Side-chain changes in a minibinder against a phage terminase small subunit

The target was a bacterial phage terminase small subunit of the P27 family.

Target sequence: MCRMNAAMKEQHFSRINDERARRVYDYLCASCELREGGLTDADQMLVYDYAYAEQVKQQLQDDIKARGIGREYTNGRQKYWQDNKSVPQLRAYCDQQRKTLAELRLTPTSRKAAALDLDDDFATY

Starting binder sequence: SRERREAQLELILFQFELFIDDIDFLIEAFQKSKEDNHGGGSSGARDSEELLDWIAELSQEDLKDFIENIVELARS

Predicted complex (target, then binder):
């Protein structure tokens, strides 16, 4: 039976306190329960990785909204541009999350790839 | 079944809520970038444009997935 493991969720929620990230966790678990294969414990570990990243992303987005993508910095008579390091970190988390989502087979493309693997067994005739 | 279709619809609507939140972030980040650059910093303007282009590309992928999920539900 492929359904959410409550003990794992309790452990995961001890490290995820952000309400949006918790909603995302539940959304992804429910999505796995509905798609082919159901929700396994391995899937639920990937859901944790995604939701934890979502929590960090919220902090990075808040920082970018407050400080912008960078600022002009004055040192003596020269002006310098200093990038907000939250921007490349946000990009890295978004990229990681899209890979995790594909591993969970929750994108249309990854869902189609799984279906083609089954059809390959029948394409030899 | 009707229950499965309703569950799938609820998940798609949540996906749309997340997409709208991402659009709100993009708008706020772009507005902040304009204010901080005073309309004149060429290096800052380039970095701001690159961030917003990247965020827009990410949002296009999410929108494409959302539309495909809606189409699949409608066909089912």
């Amino acid at each position: 039976m492929c359904r959410m493991n409550a003990a794992m969720k309790e452990q995961h929620f001890s490290r995820i306190n952000d309400e949006r990230a918790r909603r995302v966790y539940d959304y992804l678990c429910a999505s796995c329960e509905l798609r082919e294969g159901g929700l396994t414990d391995a899937d639920q570990m990937l859901v944790y990785d995604y939701a934890y990243a979502e929590q960090v992303k919220q902090q990075l987005q808040d920082d970018i909204k407050a400080r912008g993508i960078g600022r002009e910095y004055t040192n003596g008579r020269q002006k310098y541009w200093q990038d907000n390091k939250s921007v490349p970190q946000l990009r890295a988390y978004c990229d990681q999350q899209r890979k995790t989502l594909a591993e969970l087979r929750l994108t249309p493309t990854s869902r189609k790839a799984a279906a083609l693997d089954l059809d390959d067994d029948f394409a030899t005739y | 079944s009707r229950e499965r279709r309703e569950a799938q619809l609820e998940l798609i609507l949540f996906q749309f809520e997340l997409f709208i939140d991402d659009i709100d972030f993009l708008i706020e980040a772009f507005q902040k970038s304009k204010e901080d650059n005073h309309g004149g910093g060429s290096s800052g303007a380039r970095d701001s444009e690159e961030l917003l282009d990247w965020i827009a590309e990410l949002s296009q992928e999410d929108l494409k997935d959302f539309i495909e999920n809606i189409v699949e539900l409608a066909r089912s």

All structures and binding effects described here were predicted by computation, and none was measured.

The first mutant carried E68D, at a binder glutamate in helix 2 that packed on target P108. The change probably impaired binding relative to the starting design, which remained the parent (the best design so far). D68 only grazed P108, and binder R4 stopped packing on target L34. Aspartate keeps the charge but is one methylene shorter, so the loss likely reflected reach.

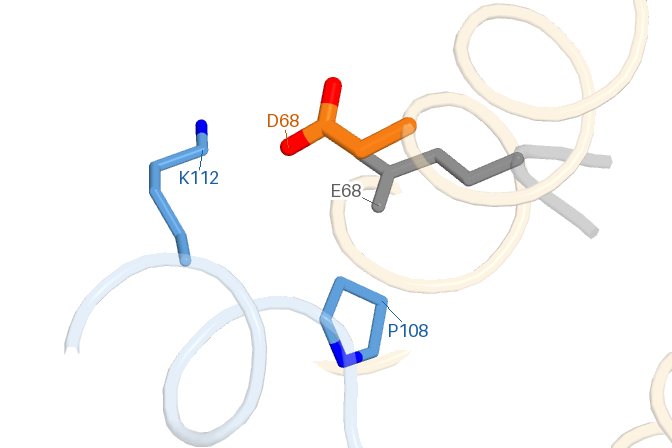
Binder change E68D beside target P108 and K112, with the old side chain gray, the new one orange and target residues blue. Throughout, dashed lines are the polar contacts of just the one model drawn; the description keeps to bonds found in a majority of the models.

N37Y/E61D altered a loop asparagine that rested on target W81 and a helix 2 glutamate that packed and formed a salt bridge with target R98. In our computational screen, this mutant was predicted to strengthen binding, and it became the parent. Y37 had no steady target contact, while D61 kept the salt bridge without the packing. These contacts did not explain the gain, and neither change could be credited alone.

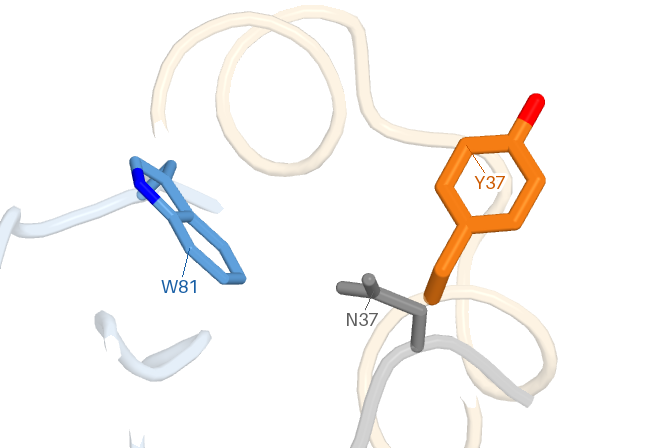
Binder change N37Y near target W81.

E17V/I55E replaced a helix 1 glutamate that paired with target R23 and a helix 2 isoleucine with no steady target contact. The mutant was probably a much worse binder, and no reliable complex was modelled. Valine cannot form the salt bridge, and a charge at position 55 may have disturbed packing between the binder's own helices.

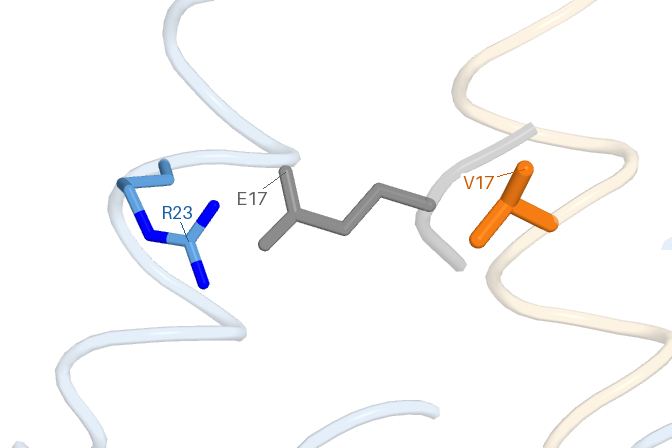
Binder change E17V near target R23.

A7V/A29P changed two helix 1 alanines, which lay at the fringes of target L34 and I64, respectively. The pair probably impaired binding severely, leaving the binder without a well-defined placement. Proline lacks the backbone hydrogen-bond donor that a helix needs, and β-branched valine suits helices less well than alanine, so a distorted helix 1 was a plausible cause.

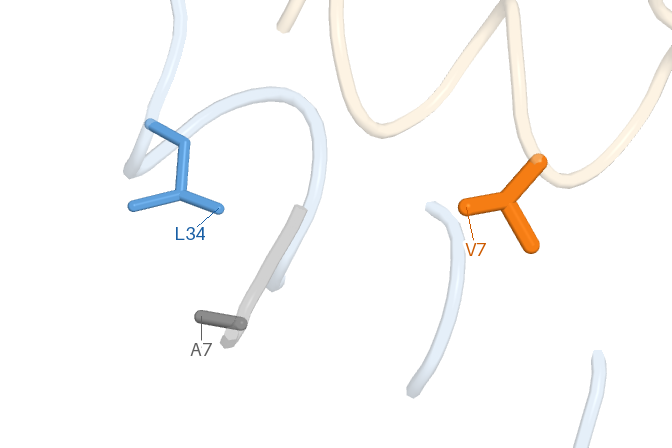
Binder change A7V near target L34, with the mutant laid onto the parent's pose.

G40F put an aromatic ring on a loop glycine that only brushed target E72. The screen predicted far weaker binding and gave no dependable pose. The loop may have needed backbone angles that favor glycine, or it may have had no room for a ring.

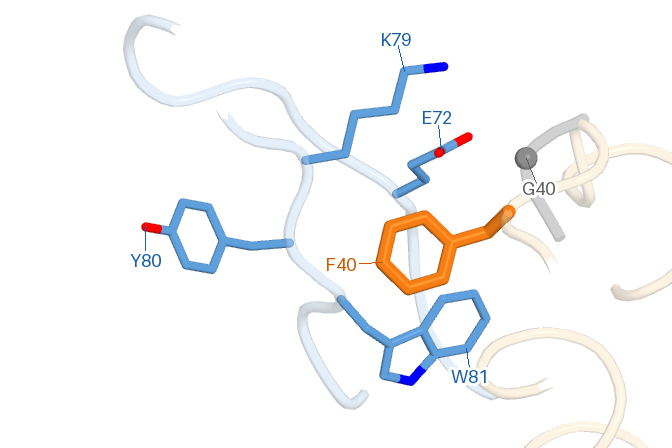
Binder change G40F with target E72, K79, Y80 and W81.

In L58Q/E68W, both changes fell in helix 2, where L58 lightly touched target C94 and R98 and E68 packed on target P108. This was probably a worse binder than the parent. Q58 hydrogen-bonded to R98 and W68 packed on target K112, but the whole binder shifted. New contacts appeared, including a salt bridge from binder R4 to target D121, while binder R4, L11 and F14 lost their packing on target L34, A30 and R23, respectively. The gains apparently did not make up for the looser seating of helix 1.

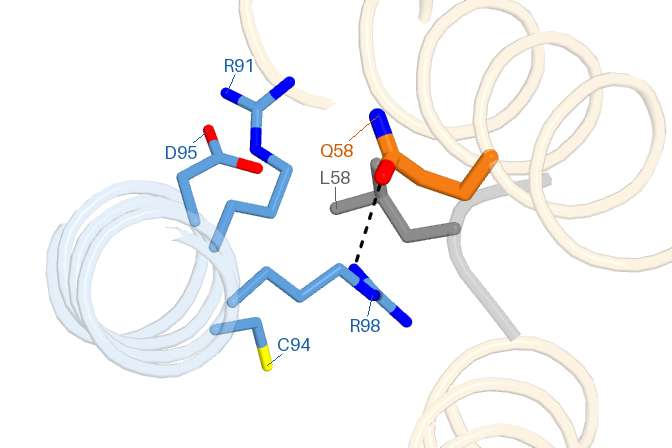
Binder change L58Q with target R91, C94, D95 and R98.

K32L/L51I changed a helix 1 lysine that lay against target R67 and G68 and a helix 2 leucine that packed on target V87. Together they probably weakened binding greatly, and the complex could not be modelled with confidence. Leucine lacks the reach and polar tip of lysine, and isoleucine branches closer to the backbone than leucine does. Either mismatch could have been responsible.

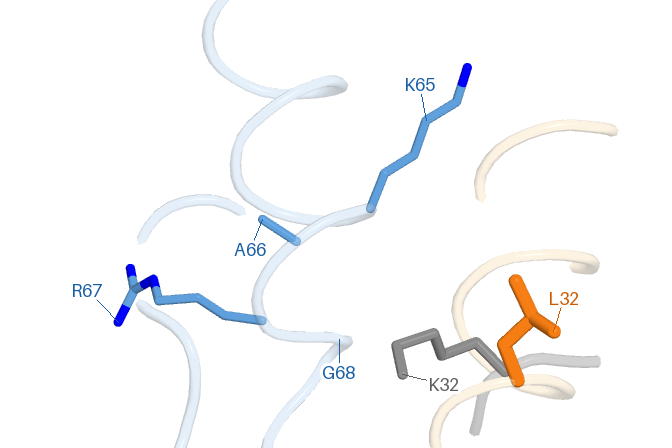
Binder change K32L with target K65, A66, R67 and G68.

R4H/Q8I altered the start of helix 1, where R4 packed on target L34 and hydrogen-bonded to its backbone, and Q8 grazed the same residue. In our computational screen, binding was predicted to fall sharply, with no settled pose. The shorter histidine may have been unable to reproduce the arginine's hold on L34, although a contribution from Q8I could not be excluded.

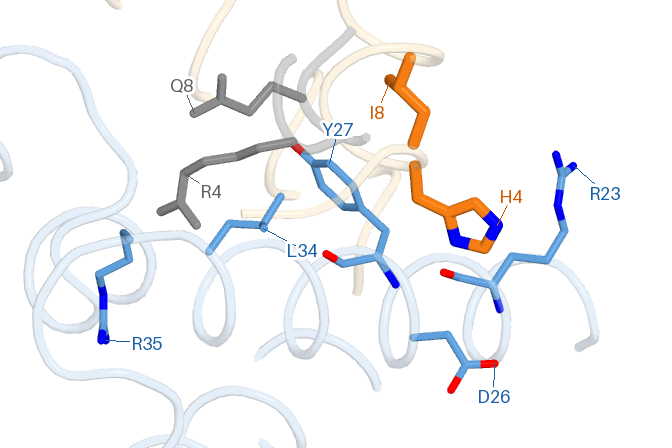
Binder changes R4H and Q8I with target R23, D26, Y27, L34 and R35, the mutant laid onto the parent's pose.

F14Q/G44L replaced a helix 1 phenylalanine that packed on target R23, V24 and Y27, and a helix 2 glycine in slight contact with target W81. The mutant was probably a poorer binder. Q14 packed on and hydrogen-bonded to Y27 but gave up R23 and V24, while L44 packed on target I69 and W81. The binder shifted, gaining contacts with target L90, C94 and L101 but losing the R4 hydrogen bond and the salt bridge from binder E17 to target R23. A polar amide likely covered the patch around V24 less well than a ring, though the added bulk at position 44 could also have displaced the binder.

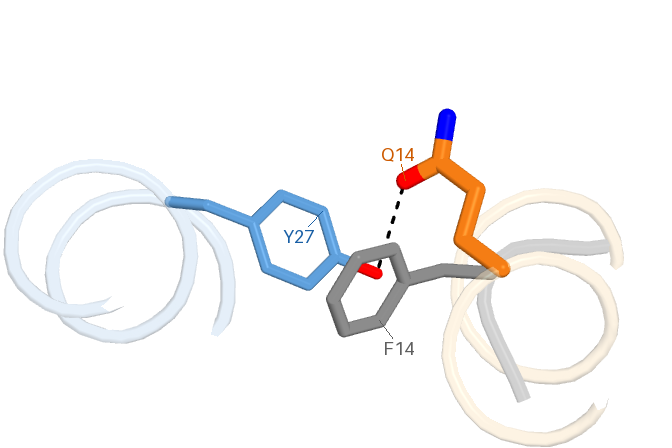
Binder change F14Q beside target Y27, with the parent binder laid onto the new pose.

L11F enlarged a helix 1 leucine that sat among target Y27, A30, S31 and L34. This single change probably impaired binding severely. F11 retained only the Y27 contact, although binder D47 gained packing on target I69. The site appeared to require the shape of leucine, with a rigid ring unable to settle against A30 and S31.

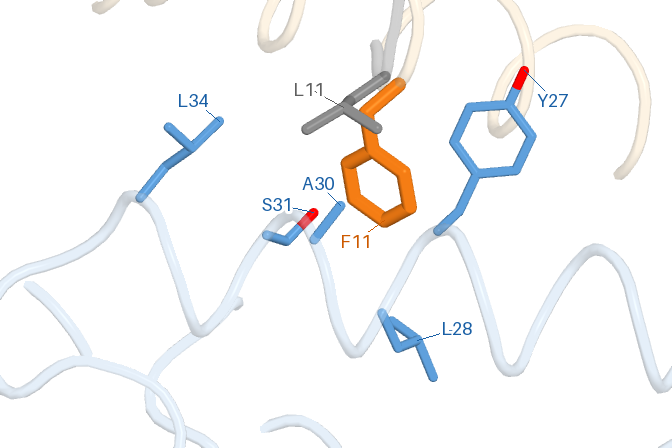
Binder change L11F with target Y27, L28, A30, S31 and L34.

F25T/E72W changed a helix 1 phenylalanine that packed on target Q61, I64, K65 and L90, and a helix 2 glutamate paired with target R111. The screen predicted much weaker binding and produced no trustworthy complex. Threonine was likely too small to fill the phenylalanine's site, and tryptophan cannot form a salt bridge, so two separate anchors may have gone at once.

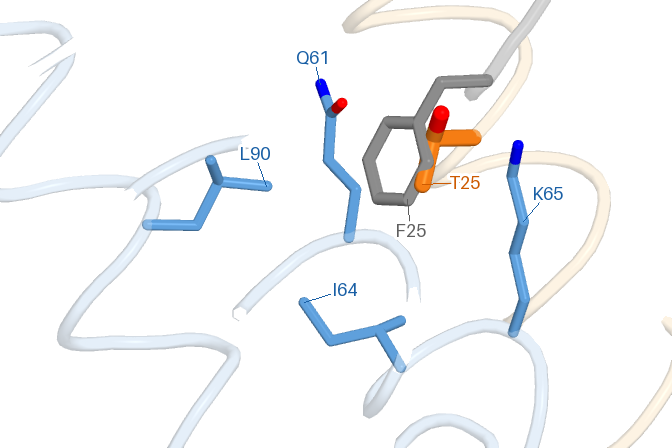
Binder change F25T with target Q61, I64, K65 and L90.

D21K/E68F replaced the helix 1 aspartate that formed a salt bridge with target R20 and the glutamate that packed on target P108. The result was probably a far worse binder, with no clear binding position. Lysine would be expected to repel R20, and F68 removed an acid near target K112. The two effects were not separated.

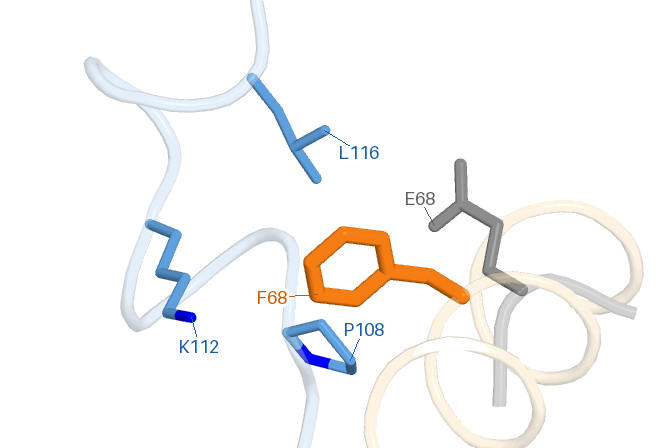
Binder change E68F with target P108, K112 and L116.

L51F altered only the helix 2 leucine that packed on target V87. It probably caused a large loss of binding, and the model gave no reliable pose. Together with the earlier mutant containing L51I, this suggested a snug site where hydrophobic character alone was not enough, although only the phenylalanine was tested by itself.

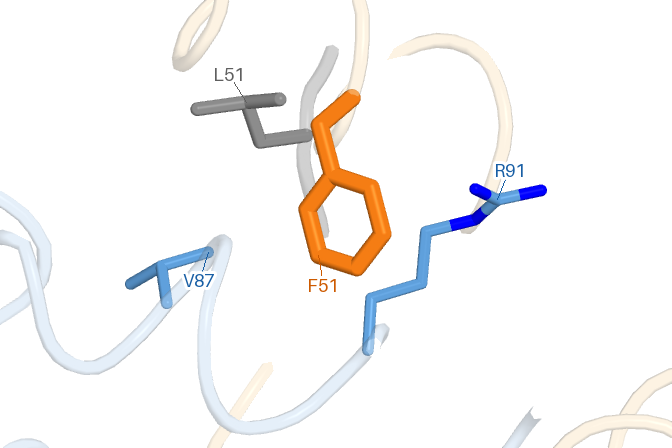
Binder change L51F near target V87 and R91, with the mutant laid onto the parent's pose.

S42P/W54F changed a serine near the start of helix 2 that had no steady target contact, and a tryptophan that packed on target R91 in the parent. In our computational screen, the pair was predicted to weaken binding. P42 likewise stayed clear of the target, while F54 packed on target L90, R91 and C94. The contacts did not account for the loss; the smaller ring may have buried less surface, or proline may have altered the end of the helix.

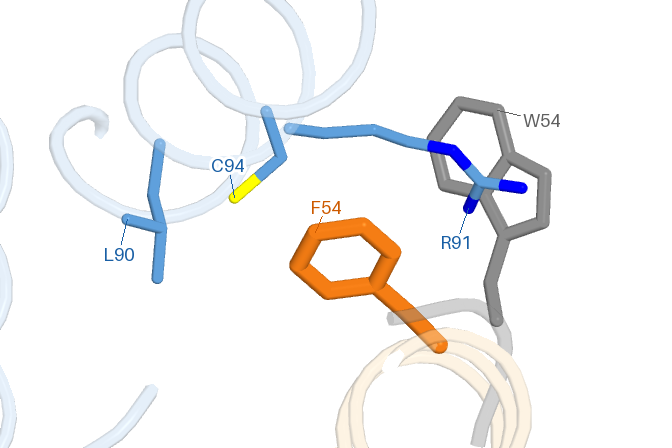
Binder change W54F with target L90, R91 and C94.

F25A/L58A trimmed the phenylalanine that lay against target Q61, I64, K65 and L90 and the leucine at the edge of target C94 and R98. This was probably a much poorer binder, and its placement was unresolved. As with the mutant containing F25T, the outcome fitted a need for a large nonpolar residue at position 25, but both mutants carried a second change.

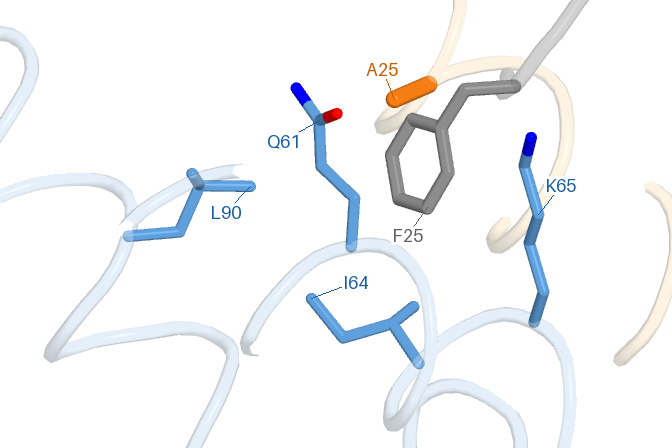
Binder change F25A with target Q61, I64, K65 and L90.

L11M/E68Q made conservative changes to the leucine among target Y27, A30, S31 and L34 and to the glutamate on target P108. The pair probably impaired binding. M11 kept S31 and L34 but lost Y27 and A30, and Q68 still packed on P108. Binder E28 also came off target K65, and binder K32 off target R67 and G68. Methionine, like phenylalanine, covered only part of the leucine's site, and the loss of charge at position 68 may also have mattered.

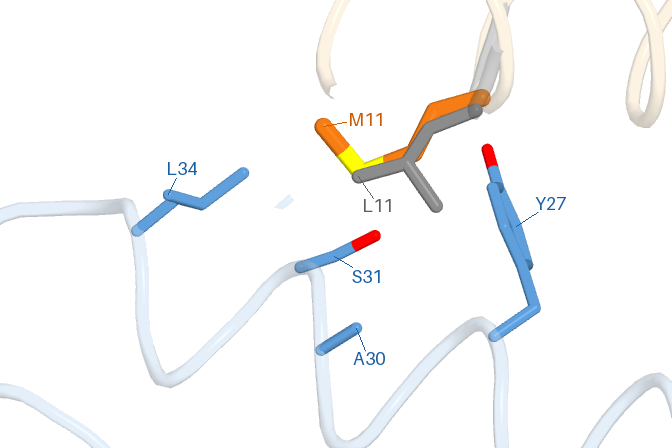
Binder change L11M with target Y27, A30, S31 and L34.

D47A changed a helix 2 aspartate that had no steady target contact in the parent, although in the starting design it had hydrogen-bonded to target W81 and lain near target D83. The screen predicted much stronger binding, and this mutant became the parent. A47 packed on W81. Binder D21 gained packing on target R20, and binder K32 traded its contacts with target R67 and G68 for a hydrogen bond to the backbone of target K65. Binder E28 lost its packing on K65, and binder D22 came close to the like-charged target E54. Alanine likely helped by offering a small, helix-favoring, nonpolar surface to the tryptophan and removing an acid near D83.

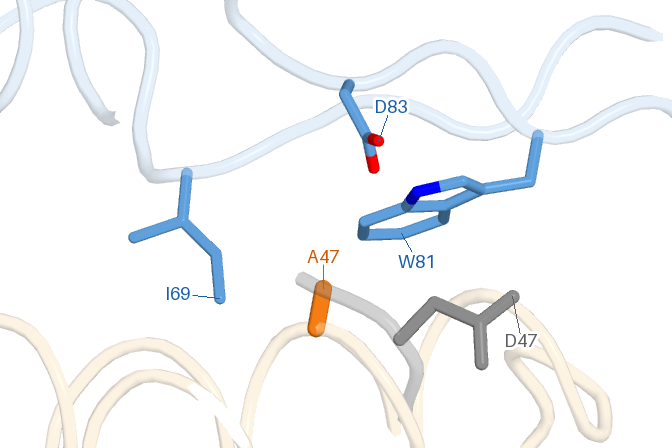
Binder change D47A with target I69, W81 and D83.

L18I swapped the helix 1 leucine that packed on target V24 for its isomer. This was probably a neutral change, and the parent was retained. I18 only grazed target R20 and V24, which suggested that close packing at this position was not critical.

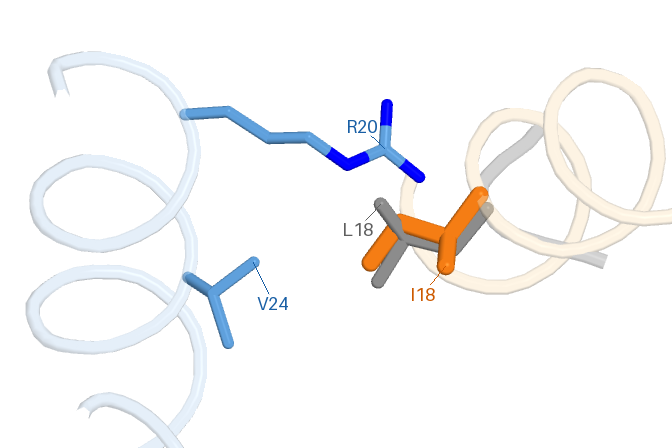
Binder change L18I with target R20 and V24.

The best design overall was N37Y/E61D/D47A, which was modelled with a confident interface and predicted to bind far better than the starting design.

Final binder sequence: SRERREAQLELILFQFELFIDDIDFLIEAFQKSKEDYHGGGSSGARASEELLDWIAELSQDDLKDFIENIVELARS

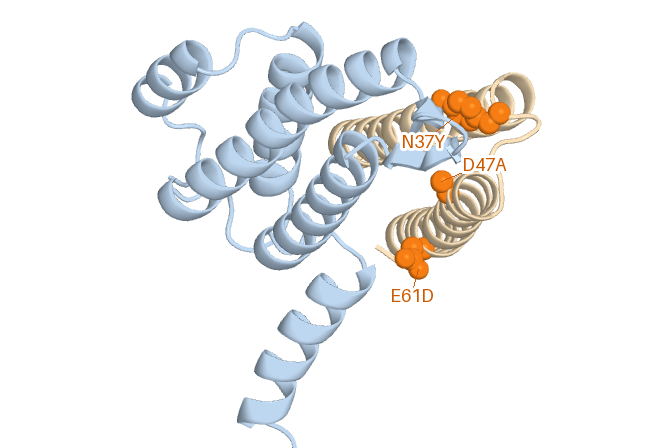
The final complex, with the target pale blue, the binder pale orange and the side chains that differ from the starting design shown as orange spheres.

Overall, the predictions favored closely fitted nonpolar side chains along both binder helices. The clearest preferences, each supported by a single change, were leucine at position 11 against target Y27, A30 and S31, leucine at 51, alanine rather than aspartate at 47 against target W81, glycine at 40 in the loop, and glutamate rather than aspartate at 68 beside target P108 and K112. Paired changes suggested keeping aromatic residues at binder positions 14 (target V24 and Y27), 25 (target Q61, I64, K65 and L90) and 54 (target L90, R91 and C94), along with arginine at 4 for target L34. Position 18 accepted leucine or isoleucine.

The models also favored acids facing the target's basic residues: in the final complex, binder D21, D22, E57, D62, E68 and E72 paired with target R20, K57, R91, R98, K112 and R111, respectively. Near the acidic target D83, the partner was instead basic, binder R46. The predictions argued against phenylalanine at 11, 40 or 51 and, less directly, against small residues at 25, a positive charge facing target R20, and proline within helix 1.